Engineer: The target is a DUF302 domain-containing protein from Gammaproteobacteria: MKASLKSLSDNIAQANDLFYLNNKSLDTVIGIMDKSLRKQGMQAEAISIDCVPLNKKIVFLLHDAKPDQADIAFGNKAGDINSTRQISLSELTVPVILTFMQEYFT

The starting binder is a nanobody: QVQLQESGGGLVQAGGSLRLSCTTSGFTFDDVILSWFRQAPGEEREFVGRISVIFGTIRYADSVKGRFTISRDNAKNTFYLQMNSLKTEDTAVYYCAAYRLFAEDIYWGQGTQVTVSS

Folding the sequences together gives this model.
Amino acid sequence: MKASLKSLSDNIAQANDLFYLNNKSLDTVIGIMDKSLRKQGMQAEAISIDCVPLNKKIVFLLHDAKPDQADIAFGNKAGDINSTRQISLSELTVPVILTFMQEYFT
Amino acid sequence: QVQLQESGGGLVQAGGSLRLSCTTSGFTFDDVILSWFRQAPGEEREFVGRISVIFGTIRYADSVKGRFTISRDNAKNTFYLQMNSLKTEDTAVYYCAAYRLFAEDIYWGQGTQVTVSS
């Protein structure tokens, strides 16, 4: 696992724990998409937060060509995309990720 | 049902051009990564290029950069590979693939043969 993926994964896990403390009825599942994207020739990795009860999902994409930033998409499992944004990895702190989760899942 | 169908393959002389098409059905392109792969006899399937519809990015394998161009036509649910300056080493079966990023599914076409003669 690359250091940037590990660091982001750790921040997402912490944000998810905090989110659950205040939203115990909303079950979320974290997924790491490493091998599947690389098998498709995506020189990228991704981490997802899936809020299954709401059919809402956030995907953080780390592209090898853009090592200091993440592409973020907000959508659902059917592939309907609500919005996207781009942010630097240094700004993807636990409070920022928690804010994304609170704004999209509540 | 999700389906992909390649077309446009054939025999062409080195230095020539071909355009491959991949027609998709059973899904929209919102969360999809559309890719071209190729496989020569006795070799592993090799990445050629992709377009990430969701993020608007295109990437090519080094071996085809500057010669191949990917494009799409959403109205026709069709995704293209324009191959210029073809070389004999480009001879392969070409496959299109659709990876649904949010659904985490992959779908493959059946392939179309491209043969480049000297």

Where do they meet?

Analyst: The site spans a helix bearing target Q40, loops around G41 and G79, and strands carrying V59, L61 and A73. All three binder CDRs contribute, along with framework residues. Numbering is sequential along each chain. Every structure and change in binding here is computed, not measured.

Engineer: In the first round, does binding survive A103T intact?

Analyst: Yes, and it is predicted to improve. In CDR3, alanine only grazes target K77, whereas the larger threonine rests against it. Binder D30 and R50 gain hydrogen bonds to the target backbone, although R100 loses one and E104 loses its salt bridge to target K57. The trade appears worthwhile, and this becomes the incumbent, the design to beat.

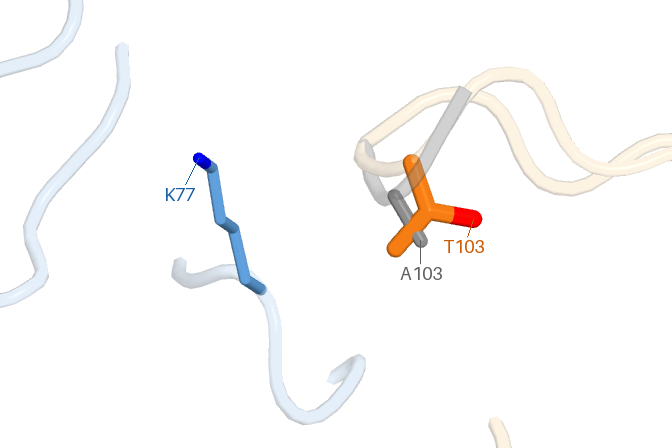
A103T beside target K77, with the old side chain gray, the new one orange and target residues blue. Here and below, any dashes link polar atoms that lie close in one sampled model; the text goes by what most predictions agree on, which may be fewer bonds.

Engineer: How does L101M alter recognition of the target?

Analyst: Predicted recognition worsens. Either CDR3 side chain touches target V59, but the new hydrogen bonds from binder D30 and R50 disappear. Branched leucine may seat the loop better than flexible methionine, and it stays.

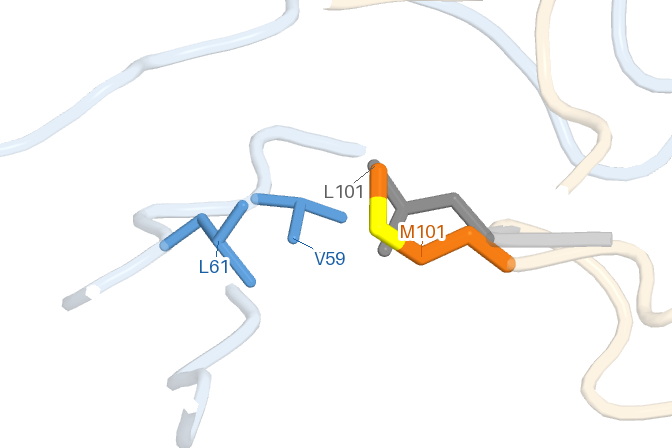
L101M with target V59 and L61.

Engineer: What happens to binding with F55H?

Analyst: It probably deteriorates sharply. This CDR2 phenylalanine lies across target L61, D71, I72 and A73, and histidine yields no reliable binding arrangement. Its smaller, more polar ring may suit that strand surface poorly.

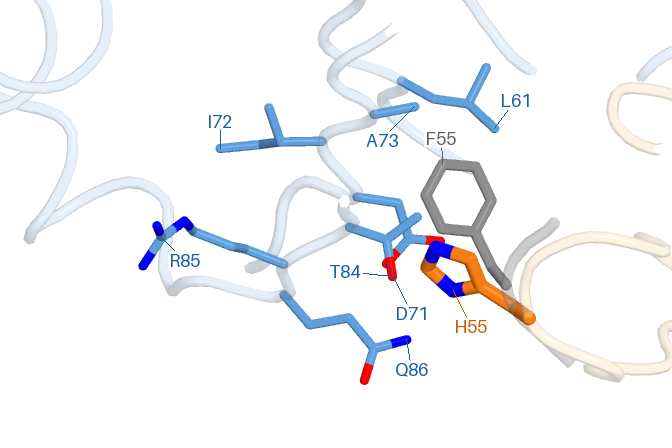
F55H laid onto the incumbent's pose, near target L61, D71, I72 and A73.

Engineer: How does F102W change affinity?

Analyst: It probably lowers it greatly. F102 in CDR3 nestles among target residues including V59, A73, G75 and I81, while its backbone hydrogen-bonds to target K57. The variant cannot be placed with confidence, perhaps because tryptophan overfills that space.

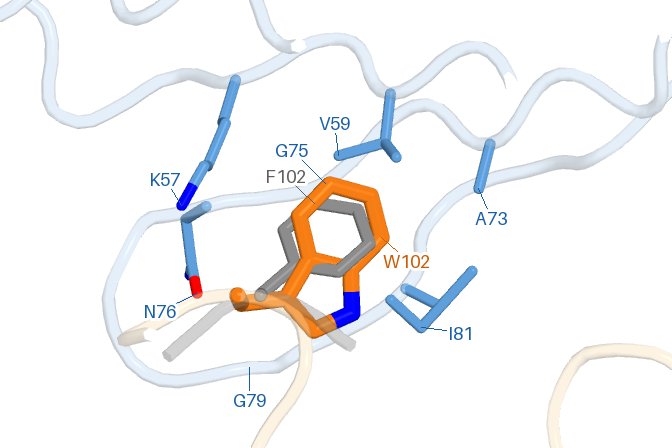
F102W among target K57, V59, A73, G75 and I81.

Engineer: Would you expect I54V to destabilise the complex?

Analyst: No, the complex is likely stabilised. Both CDR2 side chains merely brush target A73 and T84, and valine also skims I81. Binder D31 gains a backbone hydrogen bond with target G79, so the smaller residue may let neighbouring loops settle. The edit joins A103T in the incumbent.

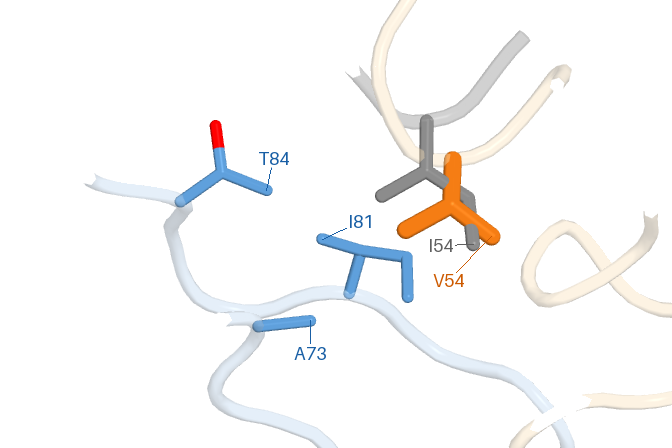
I54V with target A73, I81 and T84.

Engineer: Does binding survive D31Q intact?

Analyst: No, it is predicted to weaken severely. The CDR1 aspartate sits against target G79, bonded backbone to backbone, and glutamine leaves no convincing complex. Its extra length or missing charge could be responsible.

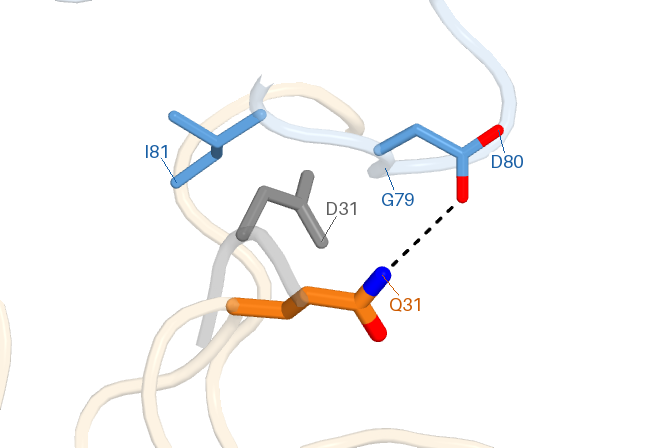
D31Q beside target G79, D80 and I81.

Engineer: How does F102Y alter recognition?

Analyst: Modelled recognition becomes far worse, with no dependable pose. Tyrosine adds only a hydroxyl, but burying one without a partner is costly. Together with tryptophan, it suggests that the space by target V59 and I81 closely fits phenylalanine.

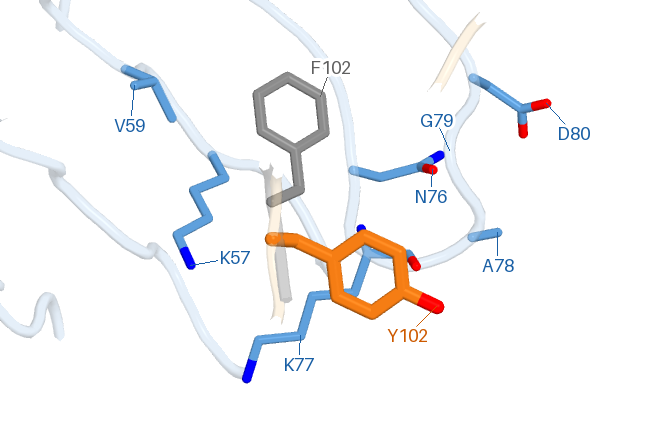
F102Y overlaid on the incumbent's pose, near target K57, V59, N76 and G79.

Engineer: What happens to binding when the binder carries D30T?

Analyst: It probably deteriorates. Threonine still hydrogen-bonds to target G79, but the backbone-to-backbone links from binder positions 30 and 31 are gone. New framework contacts with target G41 and Q43 apparently fail to compensate, so aspartate stays.

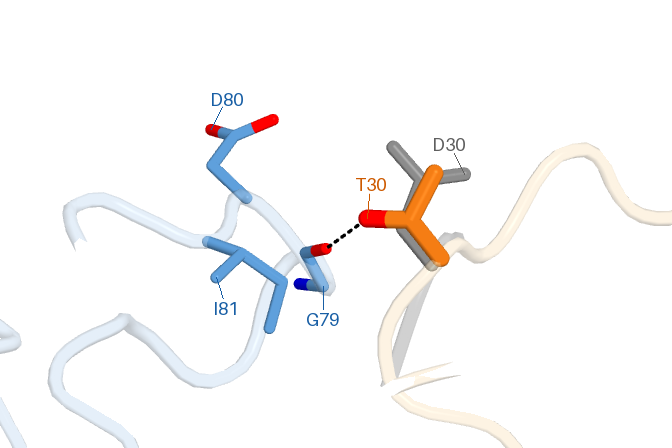
D30T beside target G79, D80 and I81.

Engineer: How does F55G change affinity?

Analyst: It probably lowers it drastically. Glycine removes the ring covering target L61, A73 and their neighbours, and no trustworthy pose remains. Since histidine also fares badly, the position seems to need a sizeable nonpolar face.

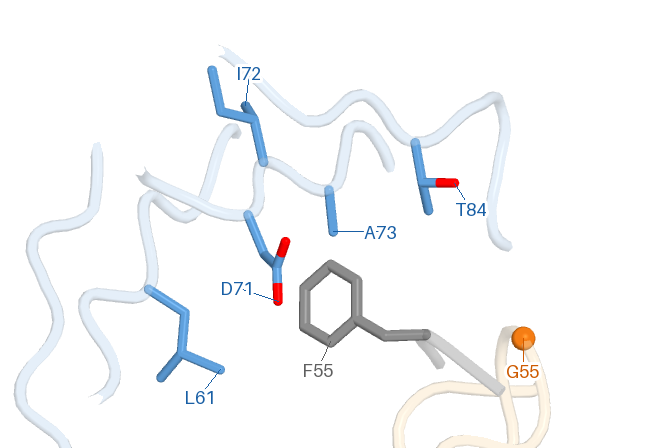
F55G laid onto the incumbent's pose, with target L61, D71, I72, A73 and T84.

Engineer: Would you expect L101Q to destabilise the complex?

Analyst: Yes, it is likely much less stable, and its geometry becomes uncertain. Glutamine puts a polar amide where leucine meets target V59. Given the methionine result, both shape and hydrophobicity probably matter.

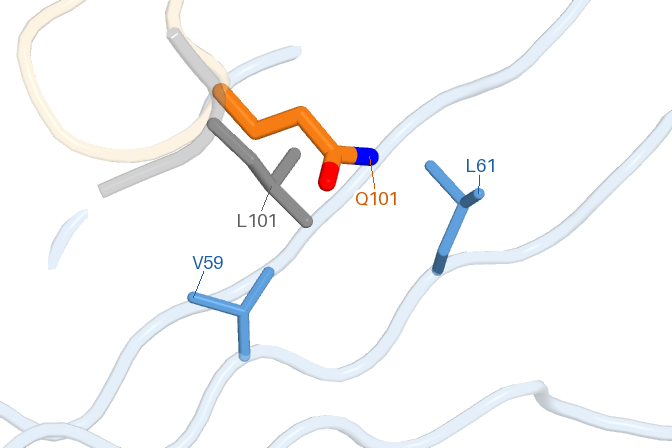
L101Q overlaid on the incumbent's pose, with target V59 and L61.

Engineer: Does binding survive T103W intact?

Analyst: No, predicted binding falls steeply. Threonine fits against target K77, whereas tryptophan gives no credible docked structure. There seems to be room beside this loop for a little more than alanine, but not for a double ring.

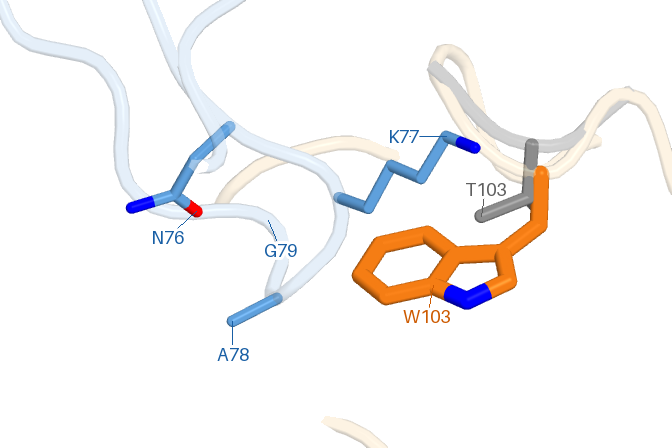
T103W laid onto the incumbent's pose, beside target N76 through G79.

Engineer: How does R50V alter recognition?

Analyst: Predicted recognition improves greatly. The CDR2 arginine hydrogen-bonds to the backbone of target G41 and M42; valine gives up those bonds and packs against both residues. Binder S52 now meets target M42, while binder S35 and R59 bond to the backbone of target Q40 and G41, respectively. Binder D31 loses its backbone bond and F55 some packing, but a compact side chain may let the target loop sit more snugly. The incumbent takes on R50V.

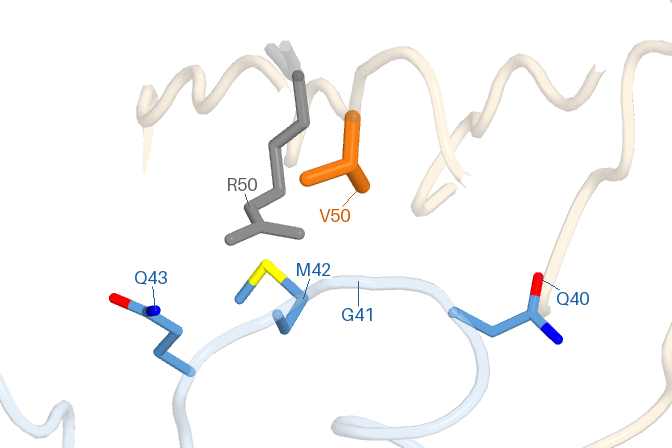
R50V with target Q40, G41, M42 and Q43.

Engineer: What happens to binding with F29Y?

Analyst: It probably stays level. The CDR1 phenylalanine hardly reaches target A78 and G79. Tyrosine makes fuller contact with A78 to no evident benefit, so the edit is not kept.

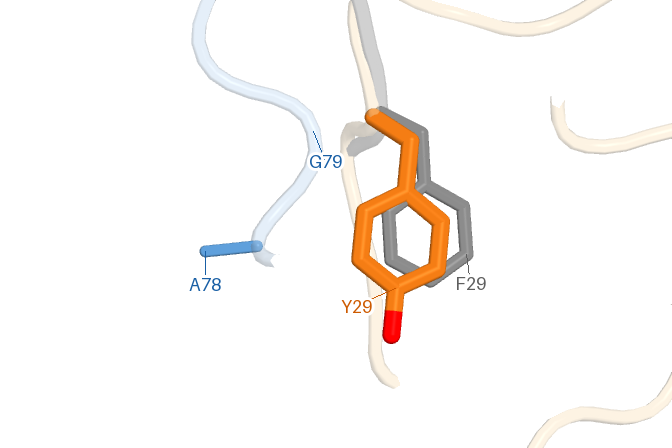
F29Y beside target A78 and G79.

Engineer: How does I106V change affinity?

Analyst: It probably leaves it unchanged. Both CDR3 side chains only skim target Q40, so there seems little to lose by shortening isoleucine. The incumbent stands.

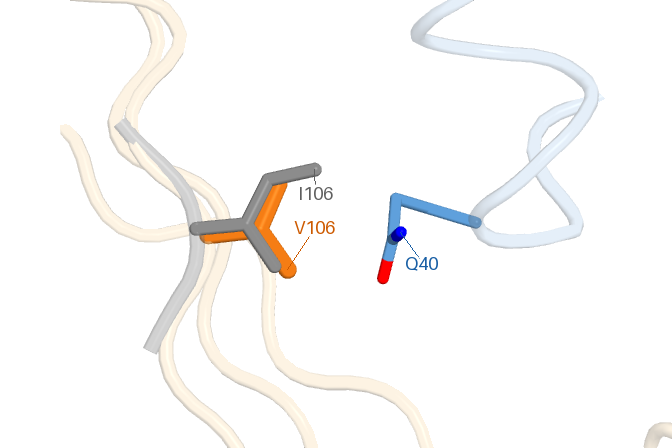
I106V near target Q40.

Engineer: Would you expect D31Y to destabilise the complex?

Analyst: Yes, it is likely destabilised substantially. Tyrosine leaves target G79 for A73, I81 and T84. Despite some new CDR3 contacts, binder D30 loses its backbone bond, and binder V54 and F55 lose contact with target I81 and A73, respectively. The ring may be crowding out CDR2.

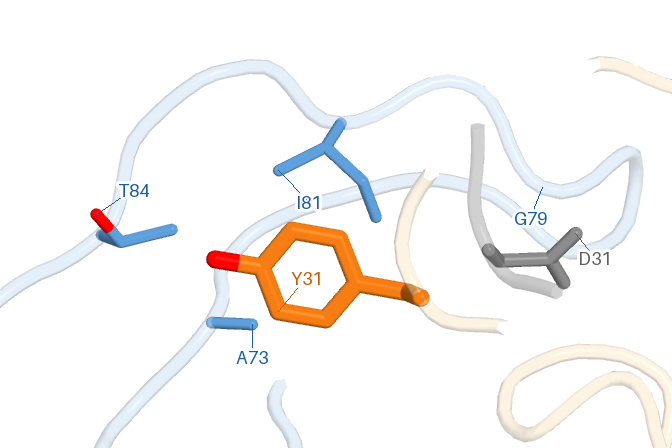
D31Y among target A73, G79, I81 and T84.

Engineer: Does binding survive Y99F intact?

Analyst: Yes, it is predicted to stay about the same. This CDR3 ring loses its hydrogen bond to target S36 but still lies along S36, L37 and Q40, and now touches M33. The hydroxyl looks dispensable, though the incumbent keeps tyrosine.

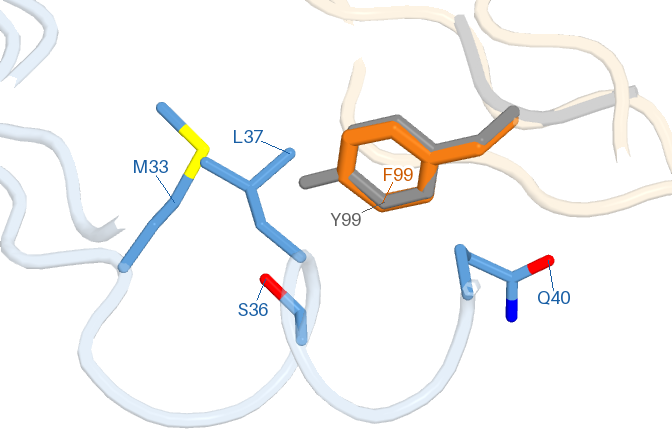
Y99F with target M33, S36, L37 and Q40.

Engineer: How does R100Q alter recognition?

Analyst: Computed recognition is essentially unchanged. Either CDR3 residue hydrogen-bonds to the backbone of target K77, suggesting that the positive charge is unnecessary. This round leaves the incumbent in place.

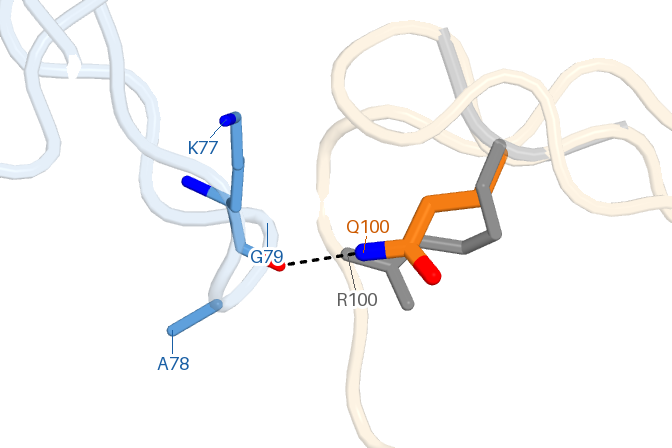
R100Q beside target K77, A78 and G79.

Engineer: Which design comes out best overall?

Analyst: The one carrying R50V, I54V and A103T, with a confidently modelled interface and far better predicted binding than the start: QVQLQESGGGLVQAGGSLRLSCTTSGFTFDDVILSWFRQAPGEEREFVGVISVVFGTIRYADSVKGRFTISRDNAKNTFYLQMNSLKTEDTAVYYCAAYRLFTEDIYWGQGTQVTVSS

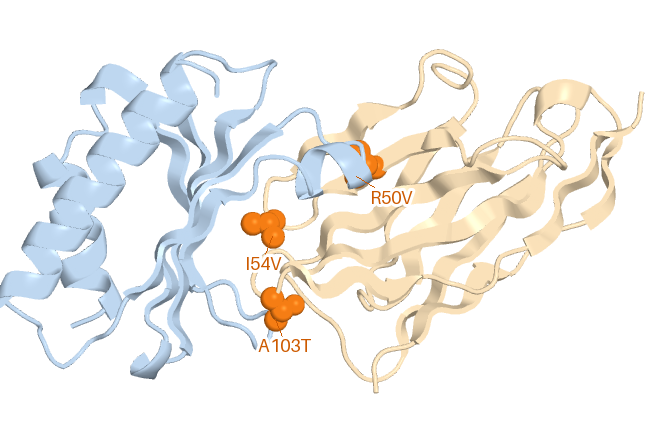
The final complex, with the target pale blue, the binder pale orange and side chains changed from the start as orange spheres.

Engineer: So what does this target want from a binder?

Analyst: The predictions favor closely fitted nonpolar side chains against the target's strands: phenylalanine at binder positions 55 and 102, and leucine at 101. Around them they favor compact residues, with valine at 50 against target G41 and M42, valine at 54 near target I81, and threonine at 103 against target K77. Aspartates at binder 30 and 31 suit the target's G79 loop, and either tyrosine or phenylalanine at 99 covers the helix.

Binder positions 29, 100 and 106 tolerate the edits tried. The predictions argue against larger residues at 31 or 102, a bulky ring at 103, added polarity at 55 or 101, and removing the ring at 55.